Interviewer: The target is a tail specific protease domain-containing protein, with this sequence: MAANAGVRDVRLLDPSIGYLRLSAFYAPDQAEPKLRAALLLLQDARGLILDLRQNGGGDADTANLLLSSLIDPKTTSVQSIETRSGLTPQALSTTSLPRFPSDRPVVVLVDRRTGSAAEFLAYSLQHEKRAIVIGSRTGGAAHMIGEPTRLPHSLSITIPNGRPVNHKTGGDWERLGVTPDQNGGDDPLHVARRWIETQDALGQGAR

The starting nanobody, numbered sequentially along its chain, is: QVQLVESGGGLVQPGRSLRLSCAASGYNLYIYPIAWYRQAPGKQRELVASINSVGRTNYADSVKGRFTISRDNGKNTVYLQMNSLKPEDTAVYYCNVRNSDYWGQGTQVTVSS

Backbone model:
């Protein structure tokens, strides 16, 4: 477990902004305790920055579990998987992590190395309008890889045997990636912190 | 090109209602907080109501309980429902996108008998 199940940085930034950096999505039995601890530590933050830069993906069930902790608890599915046998809704996890409060803003940081299950998480949060995405366009790896398909003349290609279909967009992030809502520039973390600060600047009363 | 267009203003009698709309093109209104301001003749512009990206609202004391700000992200539009209007609510109403210089042209609300 040298990578701490992908949980690389858990911080409360000034002024009370939660920061969680995930380097990859490990299997749920390894990742769930670490994600639970991180979310408990951050549950009182005024906003959450979920840093997925350089996160190439990993276990889809773990990404699904984290997604479930951030979106409306009444939502049971955000996408379906299209295969040759049809289109089947992909259920969100019924095992819940501590929920980050829905009345607090969330930012996802992404970059060109953000891929696969990390793109699923960013794309879903964006189109559920739970989070904004800050950074640069991601790599665009959405489709599941299956057995190579043989072609004439000893050629072969790999044809994905399943693709996600988002319920809000009717599509996915394949080849085009996740398009950020805002460019991150030279300091995406600073852009994210500033955005979270704007959410309370309009005269919110003291607690 | 970003444009904000306020609409829904008009002349109404005291006690009546109006609903103002702020529609945007070329910009996604849910990303930043949106506020309604108003300016009466001879007075400073004042904050009336705001709504942030997660739906938290704030109101000036003078309108609390009478005005409601809301957002329709599918229509990229923010509304101000103004009930129980008083002559003191007479002003030009503007919408503004937080953290930008984006303002609309304003819409006149006049409350008089």
């Amino acid at each position: 477990m040298a990578a701490n199940a992908g949980v690389r940085d858990v911080r409360l930034l000034d002024p009370s902004i939660g920061y969680l950096r995930l380097s990859a999505f490990y299997a749920p039995d390894q990742a769930e305790p670490k994600l639970r601890a991180a979310l408990l530590l951050l549950q009182d933050a005024r906003g959450l920055i979920l840093d997925l830069r350089q996160n190439g993906g990993g276990d889809a069930d773990t990404a699904n579990l984290l997604l479930s902790s951030l979106i409306d608890p009444k939502t049971t599915s955000v996408q379906s998987i299209e295969t040759r046998s049809g289109l089947t809704p992909q259920a969100l996890s019924t095992t819940s992590l501590p929920r980050f409060p829905s009345d607090r803003p969330v930012v996802v940081l992404v970059d060109r190395r953000t891929g696969s299950a990390a793109e699923f998480l960013a794309y879903s949060l964006q189109h559920e309008k739970r989070a904004i995405v800050i950074g640069s366009r991601t790599g665009g790896a959405a489709h599941m890889i299956g057995e190579p398909t043989r072609l004439p003349h000893s050629l072969s290609i790999t044809i994905p045997n399943g693709r996600p279909v988002n319920h809000k967009t009717g599509g996915d992030w394949e080849r085009l990636g996740v398009t950020p809502d805002q460019n991150g520039g030279d300091d995406p973390l600073h852009v994210a912190r500033r955005w979270i600060e704007t959410q309370d600047a309009l005269g919110q009363g003291a607690r | 090109q970003v444009q904000l267009v306020e609409s829904g203003g008009g002349l109404v009698q005291p006690g009546r209602s109006l609903r103002l709309s702020c529609a945007a093109s070329g910009y996604n209104l849910y990303i930043y907080p949106i506020a309604w301001y108003r300016q009466a003749p001879g007075k400073q512009r004042e904050l009336v109501a705001s709504i942030n990206s997660v739906g938290r609202t704030n109101y000036a004391d003078s309108v609390k309980g009478r005005f409601t700000i809301s957002r329709d992200n599918g229509k990229n539009t923010v509304y101000l429902q103004m009930n129980s209007l008083k002559p003191e609510d007479t002003a030009v109403y503007y919408c503004n996108v937080r953290n930008s210089d984006y303002w609309g042209q304003g819409t006149q609300v006049t409350v008089s008998s």

Designer: Every structure and binding outcome here is a computer prediction rather than a measurement.

Interviewer: Summarise what the nanobody swap Y32P means for binding.

Designer: Greatly reduced binding is predicted. In CDR1, Y32 hydrogen-bonds to the target's Q182 and rests against Q182, W195 and T198. The mutant cannot be placed reliably, perhaps because proline removes the aromatic ring and constrains the loop. The starting sequence remains the working design.

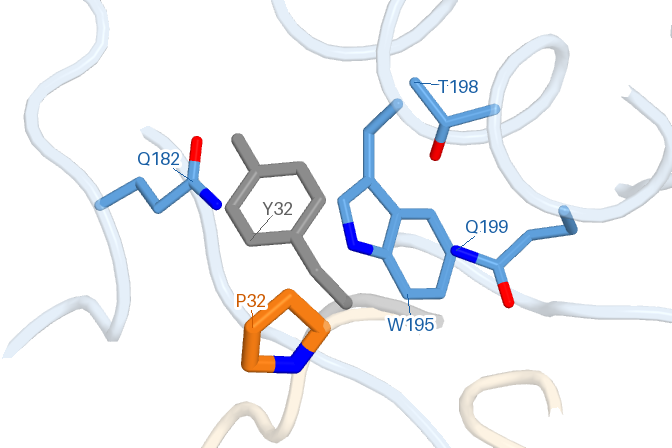
Y32P is overlaid on the earlier pose, with the old side chain gray, the new one orange and target residues Q182, W195 and T198 blue. In every panel, a dashed line is a polar contact in that particular model; only those that persist from model to model count as bonds in the text.

Interviewer: Tell me what V54H does to affinity.

Designer: It lowers predicted affinity sharply. V54, in CDR2, nestles against the target loop of D103, R104 and P105. With histidine, no convincing binding arrangement emerges, suggesting that a larger, more polar ring fits poorly there.

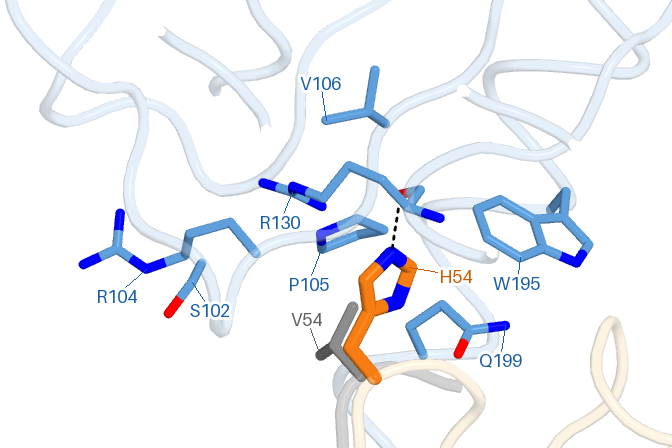
V54H is shown near target residues R104, P105 and R130.

Interviewer: Does Y30Q hold on to the target more tightly?

Designer: Seemingly not; its modelled grip loosens greatly. Y30, in CDR1, lies against the target's K129 and hydrogen-bonds to D181. The mutant has no dependable pose to inspect, but glutamine can also form hydrogen bonds, so the missing ring may be the problem.

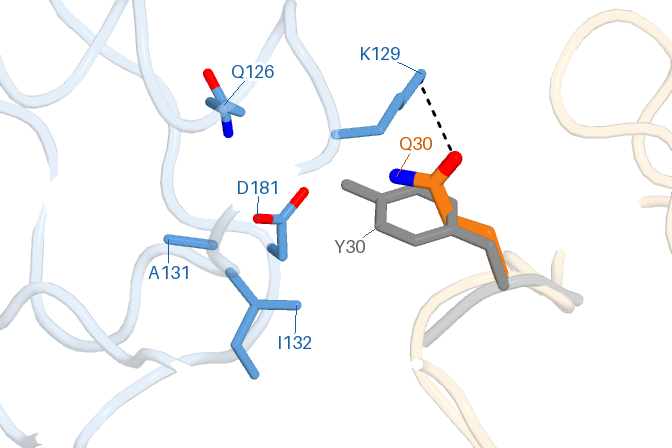
Y30Q is shown with target residues K129, I132 and D181.

Interviewer: What happens to binding with N58Y?

Designer: It likely goes up. In CDR2, N58 hydrogen-bonds to the backbone of the target's L202 and G203, whereas tyrosine packs against both. A broad ring plausibly suits a leucine and the exposed backbone of a glycine. The binder's L47, S50 and N52 also gain contacts with this stretch, while its R98 stops packing against L202. This becomes the working design.

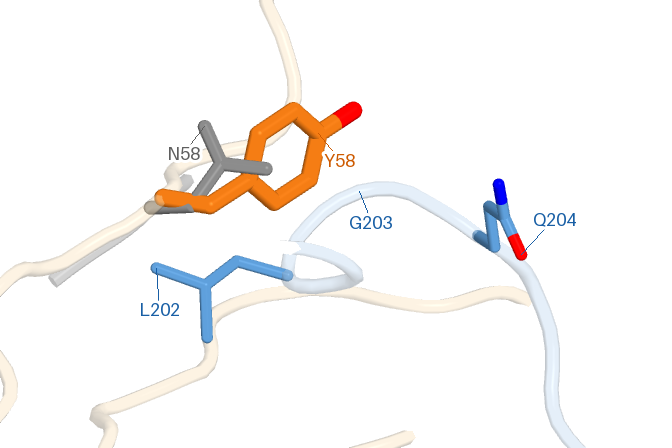
N58Y appears beside target residues L202, G203 and Q204.

Interviewer: Can I order Y30W without worrying about losing binding?

Designer: Yes, binding is predicted to improve. Tryptophan gives up the hydrogen bond to the target's D181, but keeps tyrosine's packing against K129 and I132 and adds A131. The wider ring probably repays the lost bond. The binder's I31 also gains contacts with the target's I132 and Q199, though binder residues P33 and R98 lose some. W30 joins Y58 in the working design.

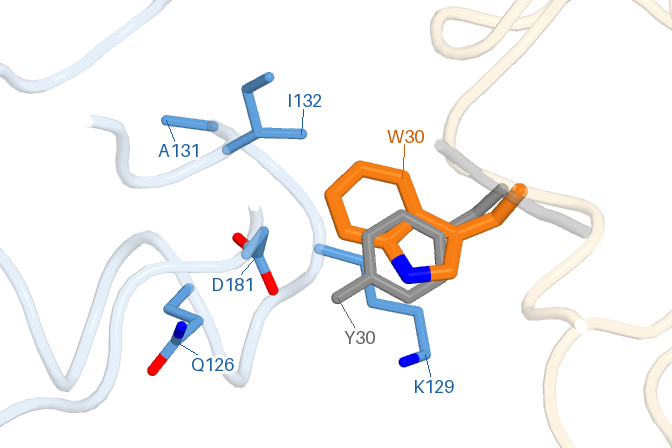
Y30W is drawn with target residues K129, A131, I132 and D181.

Interviewer: Sum up the effect of N28F+Y58F.

Designer: Reduced binding is expected. In CDR1, N28 only grazes the target's K129, and F28 finds no lasting partner. F58 still covers the target's L202 and G203, but lacks tyrosine's hydroxyl. Either swap could be responsible, and neither is kept.

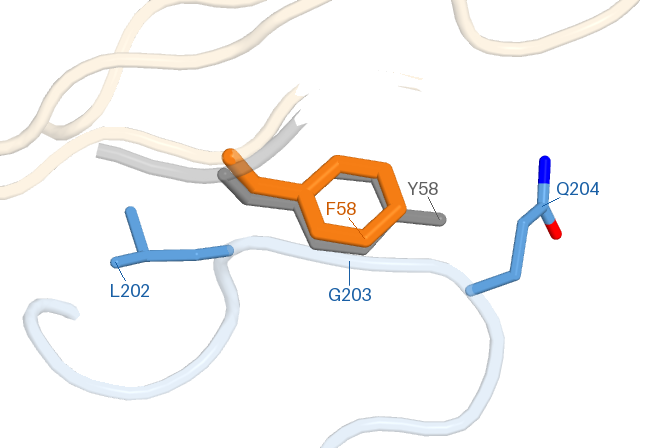
Y58F is shown beside target residues L202, G203 and Q204.

Interviewer: What does W30H do to affinity?

Designer: It lowers it, by prediction. Histidine still meets the target's K129 but no longer reaches A131 or I132. The smaller, more polar ring seems to cover too little of this patch, and the binder's P33 regaining contact with the target's L202 does not make up for it.

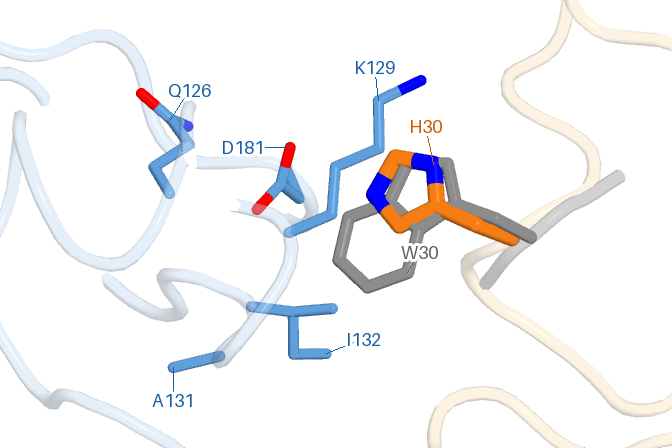
W30H appears with target residues K129, A131 and I132.

Interviewer: Does W30D+R56V grip the target more tightly?

Designer: Apparently not; its computed grip is far looser. D30 forms a salt bridge with the target's K129 but gives up tryptophan's packing. In CDR2, V56 still touches the target's D103 but loses arginine's salt bridge to D200. The binder's N52 and N73 lose packing too. The new charge pair seems a poor trade, although the cost cannot be divided between the swaps.

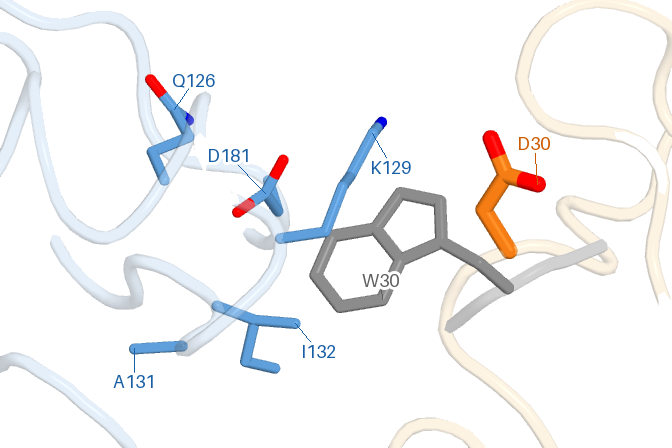
W30D is shown near target residues K129, A131 and I132.

Interviewer: How does binding respond to W30Y+V54G?

Designer: It is predicted to fall steeply. No trustworthy pose remains to show what becomes of the packing around the target's K129 and P105. However, this mutant differs from the earlier N58Y working design only by V54G, which implicates glycine in the lost pose. It has no side chain to pack and may loosen the loop.

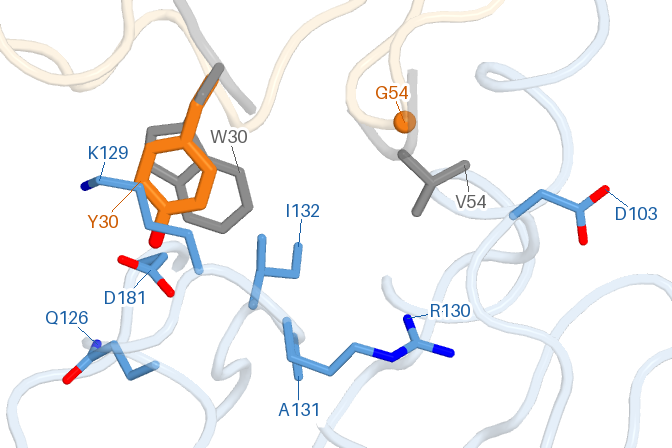
W30Y+V54G is drawn with target residues D103, K129, R130 and I132.

Interviewer: Could I order W30Q and expect to keep binding?

Designer: No, predicted binding drops a long way. Where tryptophan covers the target's K129, A131 and I132, glutamine merely brushes K129. The binder's I31 also loses its backbone hydrogen bond to the target's Q199, and framework residue N73 comes off K129. Again, position 30 appears to need a large ring.

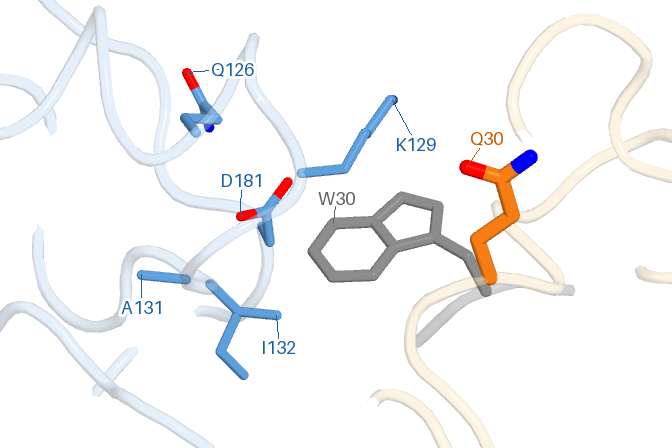
W30Q appears beside target residues K129, A131 and I132.

Interviewer: Summarise the binding consequence of S53G.

Designer: Weaker predicted binding. S53, in CDR2, sits against the target's W195 and hydrogen-bonds to Q199 through both backbone and side chain. Glycine keeps only the backbone bond, so even serine's small side chain seems to do useful work.

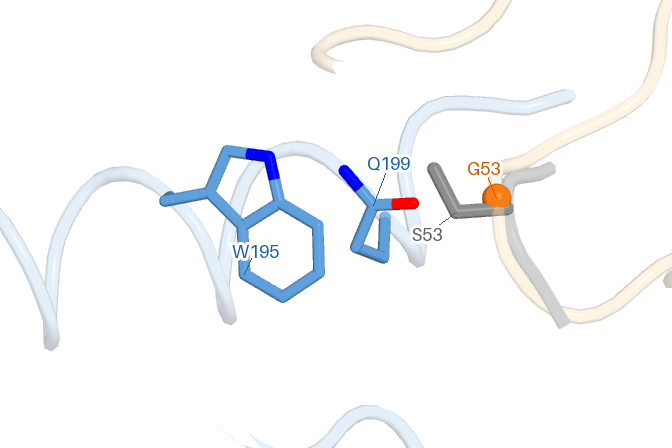
S53G is shown with target residues W195 and Q199.

Interviewer: Tell me how V54I affects affinity.

Designer: It lowers the computed affinity. Isoleucine touches the target's D103, R104 and P105 just as valine does, so the local contacts don't explain it. The binder's I31 does lose its hydrogen bond to the target's Q199, possibly because the extra bulk shifts the fit. Valine stays.

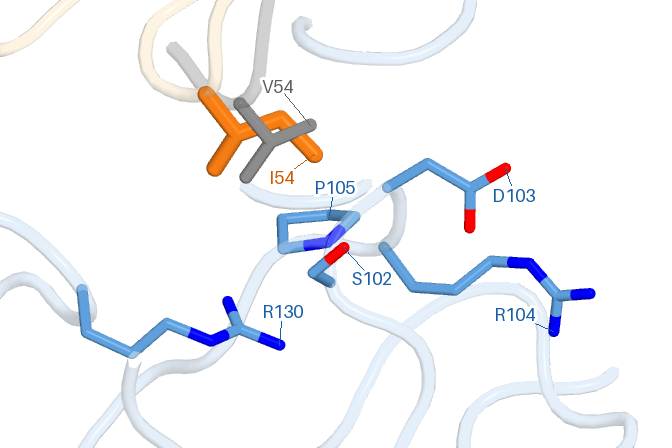
V54I is drawn against target residues D103, R104 and P105.

Interviewer: Does N28E+P33V hold on more tightly?

Designer: Seemingly yes, in the prediction. E28 turns a glancing contact with the target's K129 into a salt bridge, while V33, also in CDR1, leans on the target's Q199 as proline does. The binder's R98 gains a hydrogen bond to the target backbone at G203. Meanwhile, its W30 loses the target's I132, and its Y32 loses the Q182 bond and W195 packing. Charge pairing is a plausible reason for the gain, but neither swap is tested alone. Both enter the working design.

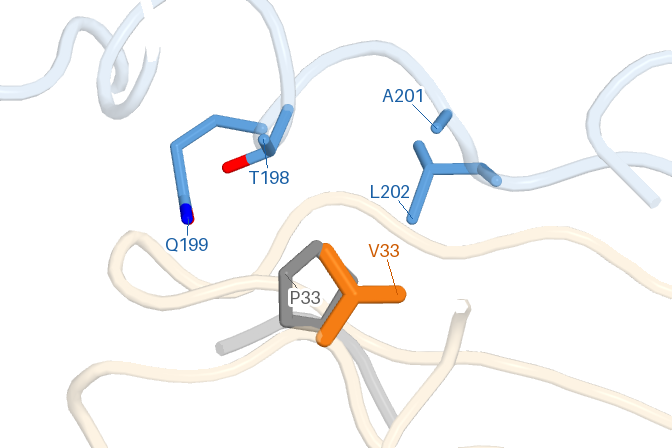
P33V appears near target residues T198, Q199 and L202.

Interviewer: What happens to binding in the N99F mutant?

Designer: It likely stays put. N99, in CDR3, only skims the target's A201, A206 and R207. Phenylalanine settles against the target's T198 and A201, yet brings no clear predicted benefit, and the contacts don't say why. The working design keeps N99.

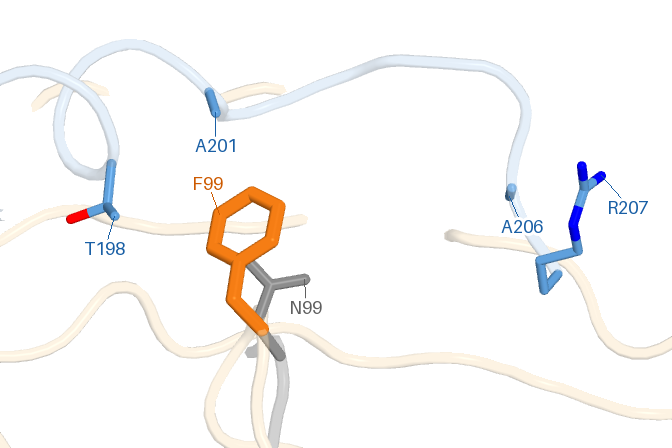
N99F is shown with target residues T198, A201, A206 and R207.

Interviewer: Can I order V54E+Y58T without risking binding?

Designer: No, binding is expected to drop heavily, and the mutant finds no credible placement. Glutamate would put a negative charge where valine packs beside the target's acidic D103, and threonine removes the ring covering the target's L202 and G203. Either or both could explain it.

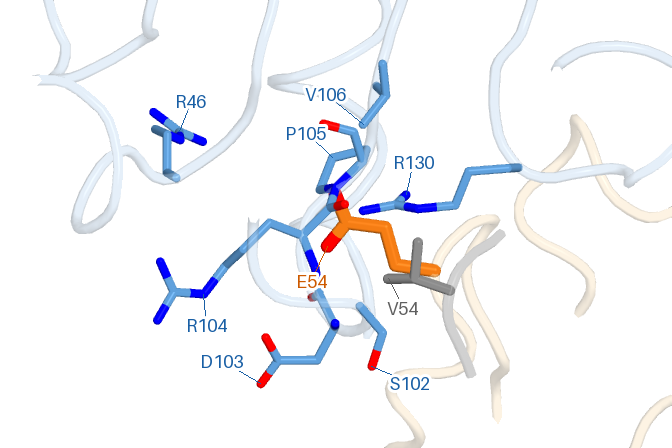
V54E is overlaid on the earlier pose near target residues D103, R104 and P105.

Interviewer: Sum up what S50L does to binding.

Designer: Reduced binding is predicted. S50, in CDR2, touches the target's L202 and hydrogen-bonds to its backbone. Leucine keeps the packing but has no hydroxyl for the bond. The binder's L47 also leaves the target's G203, and its R98 loses hydrogen bonds to the same loop, which suggests crowding. Serine stays.

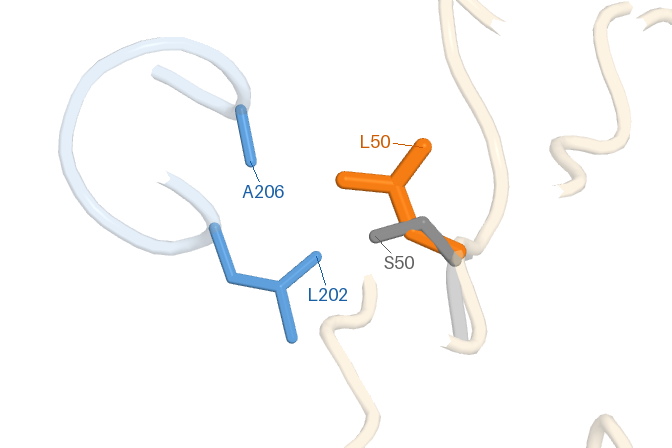
S50L is drawn beside target residues L202 and A206.

Interviewer: Which design comes out best overall?

Designer: The one carrying N28E+Y30W+P33V+N58Y, with a confidently modelled interface and far better predicted binding than the start. Its sequence is: QVQLVESGGGLVQPGRSLRLSCAASGYELWIYVIAWYRQAPGKQRELVASINSVGRTYYADSVKGRFTISRDNGKNTVYLQMNSLKPEDTAVYYCNVRNSDYWGQGTQVTVSS

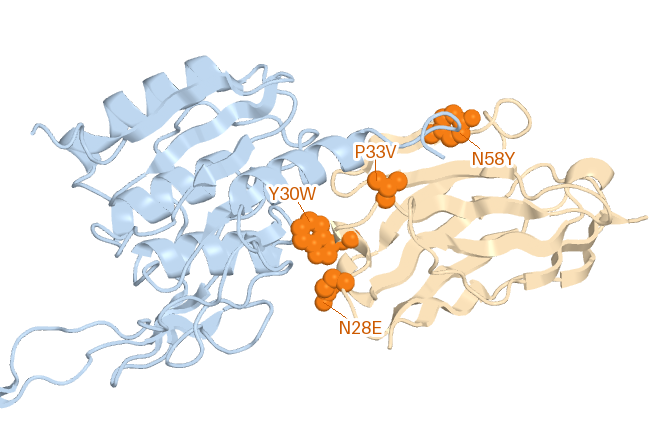
The whole final complex shows the target in pale blue, the binder in pale orange and the side chains changed from the start as orange spheres.

Interviewer: What does this target want from a binder?

Designer: The predictions favor an interface carried mainly by CDR1 and CDR2. Around the target's K129, they favor a large aromatic at binder position 30, with tryptophan ahead of tyrosine, and glutamate at 28 when paired with valine at 33. Along the target helix bearing W195 and Q199, the binder's I31, N52 and S53 supply hydrogen bonds.

At the target's L202 and G203, they favor tyrosine at binder position 58 and a small, hydrogen-bonding serine at 50, supported by L47 and R98. Valine at 54 suits the target loop from D103 to P105 better than any replacement tried, and arginine at 56 pairs with the target's D200.

They argue against proline at 32, smaller polar residues at 30, leucine at 50, glycine at 53, and either adding bulk or removing the side chain at 54. Extra contact alone, as with phenylalanine at 99, need not improve predicted binding.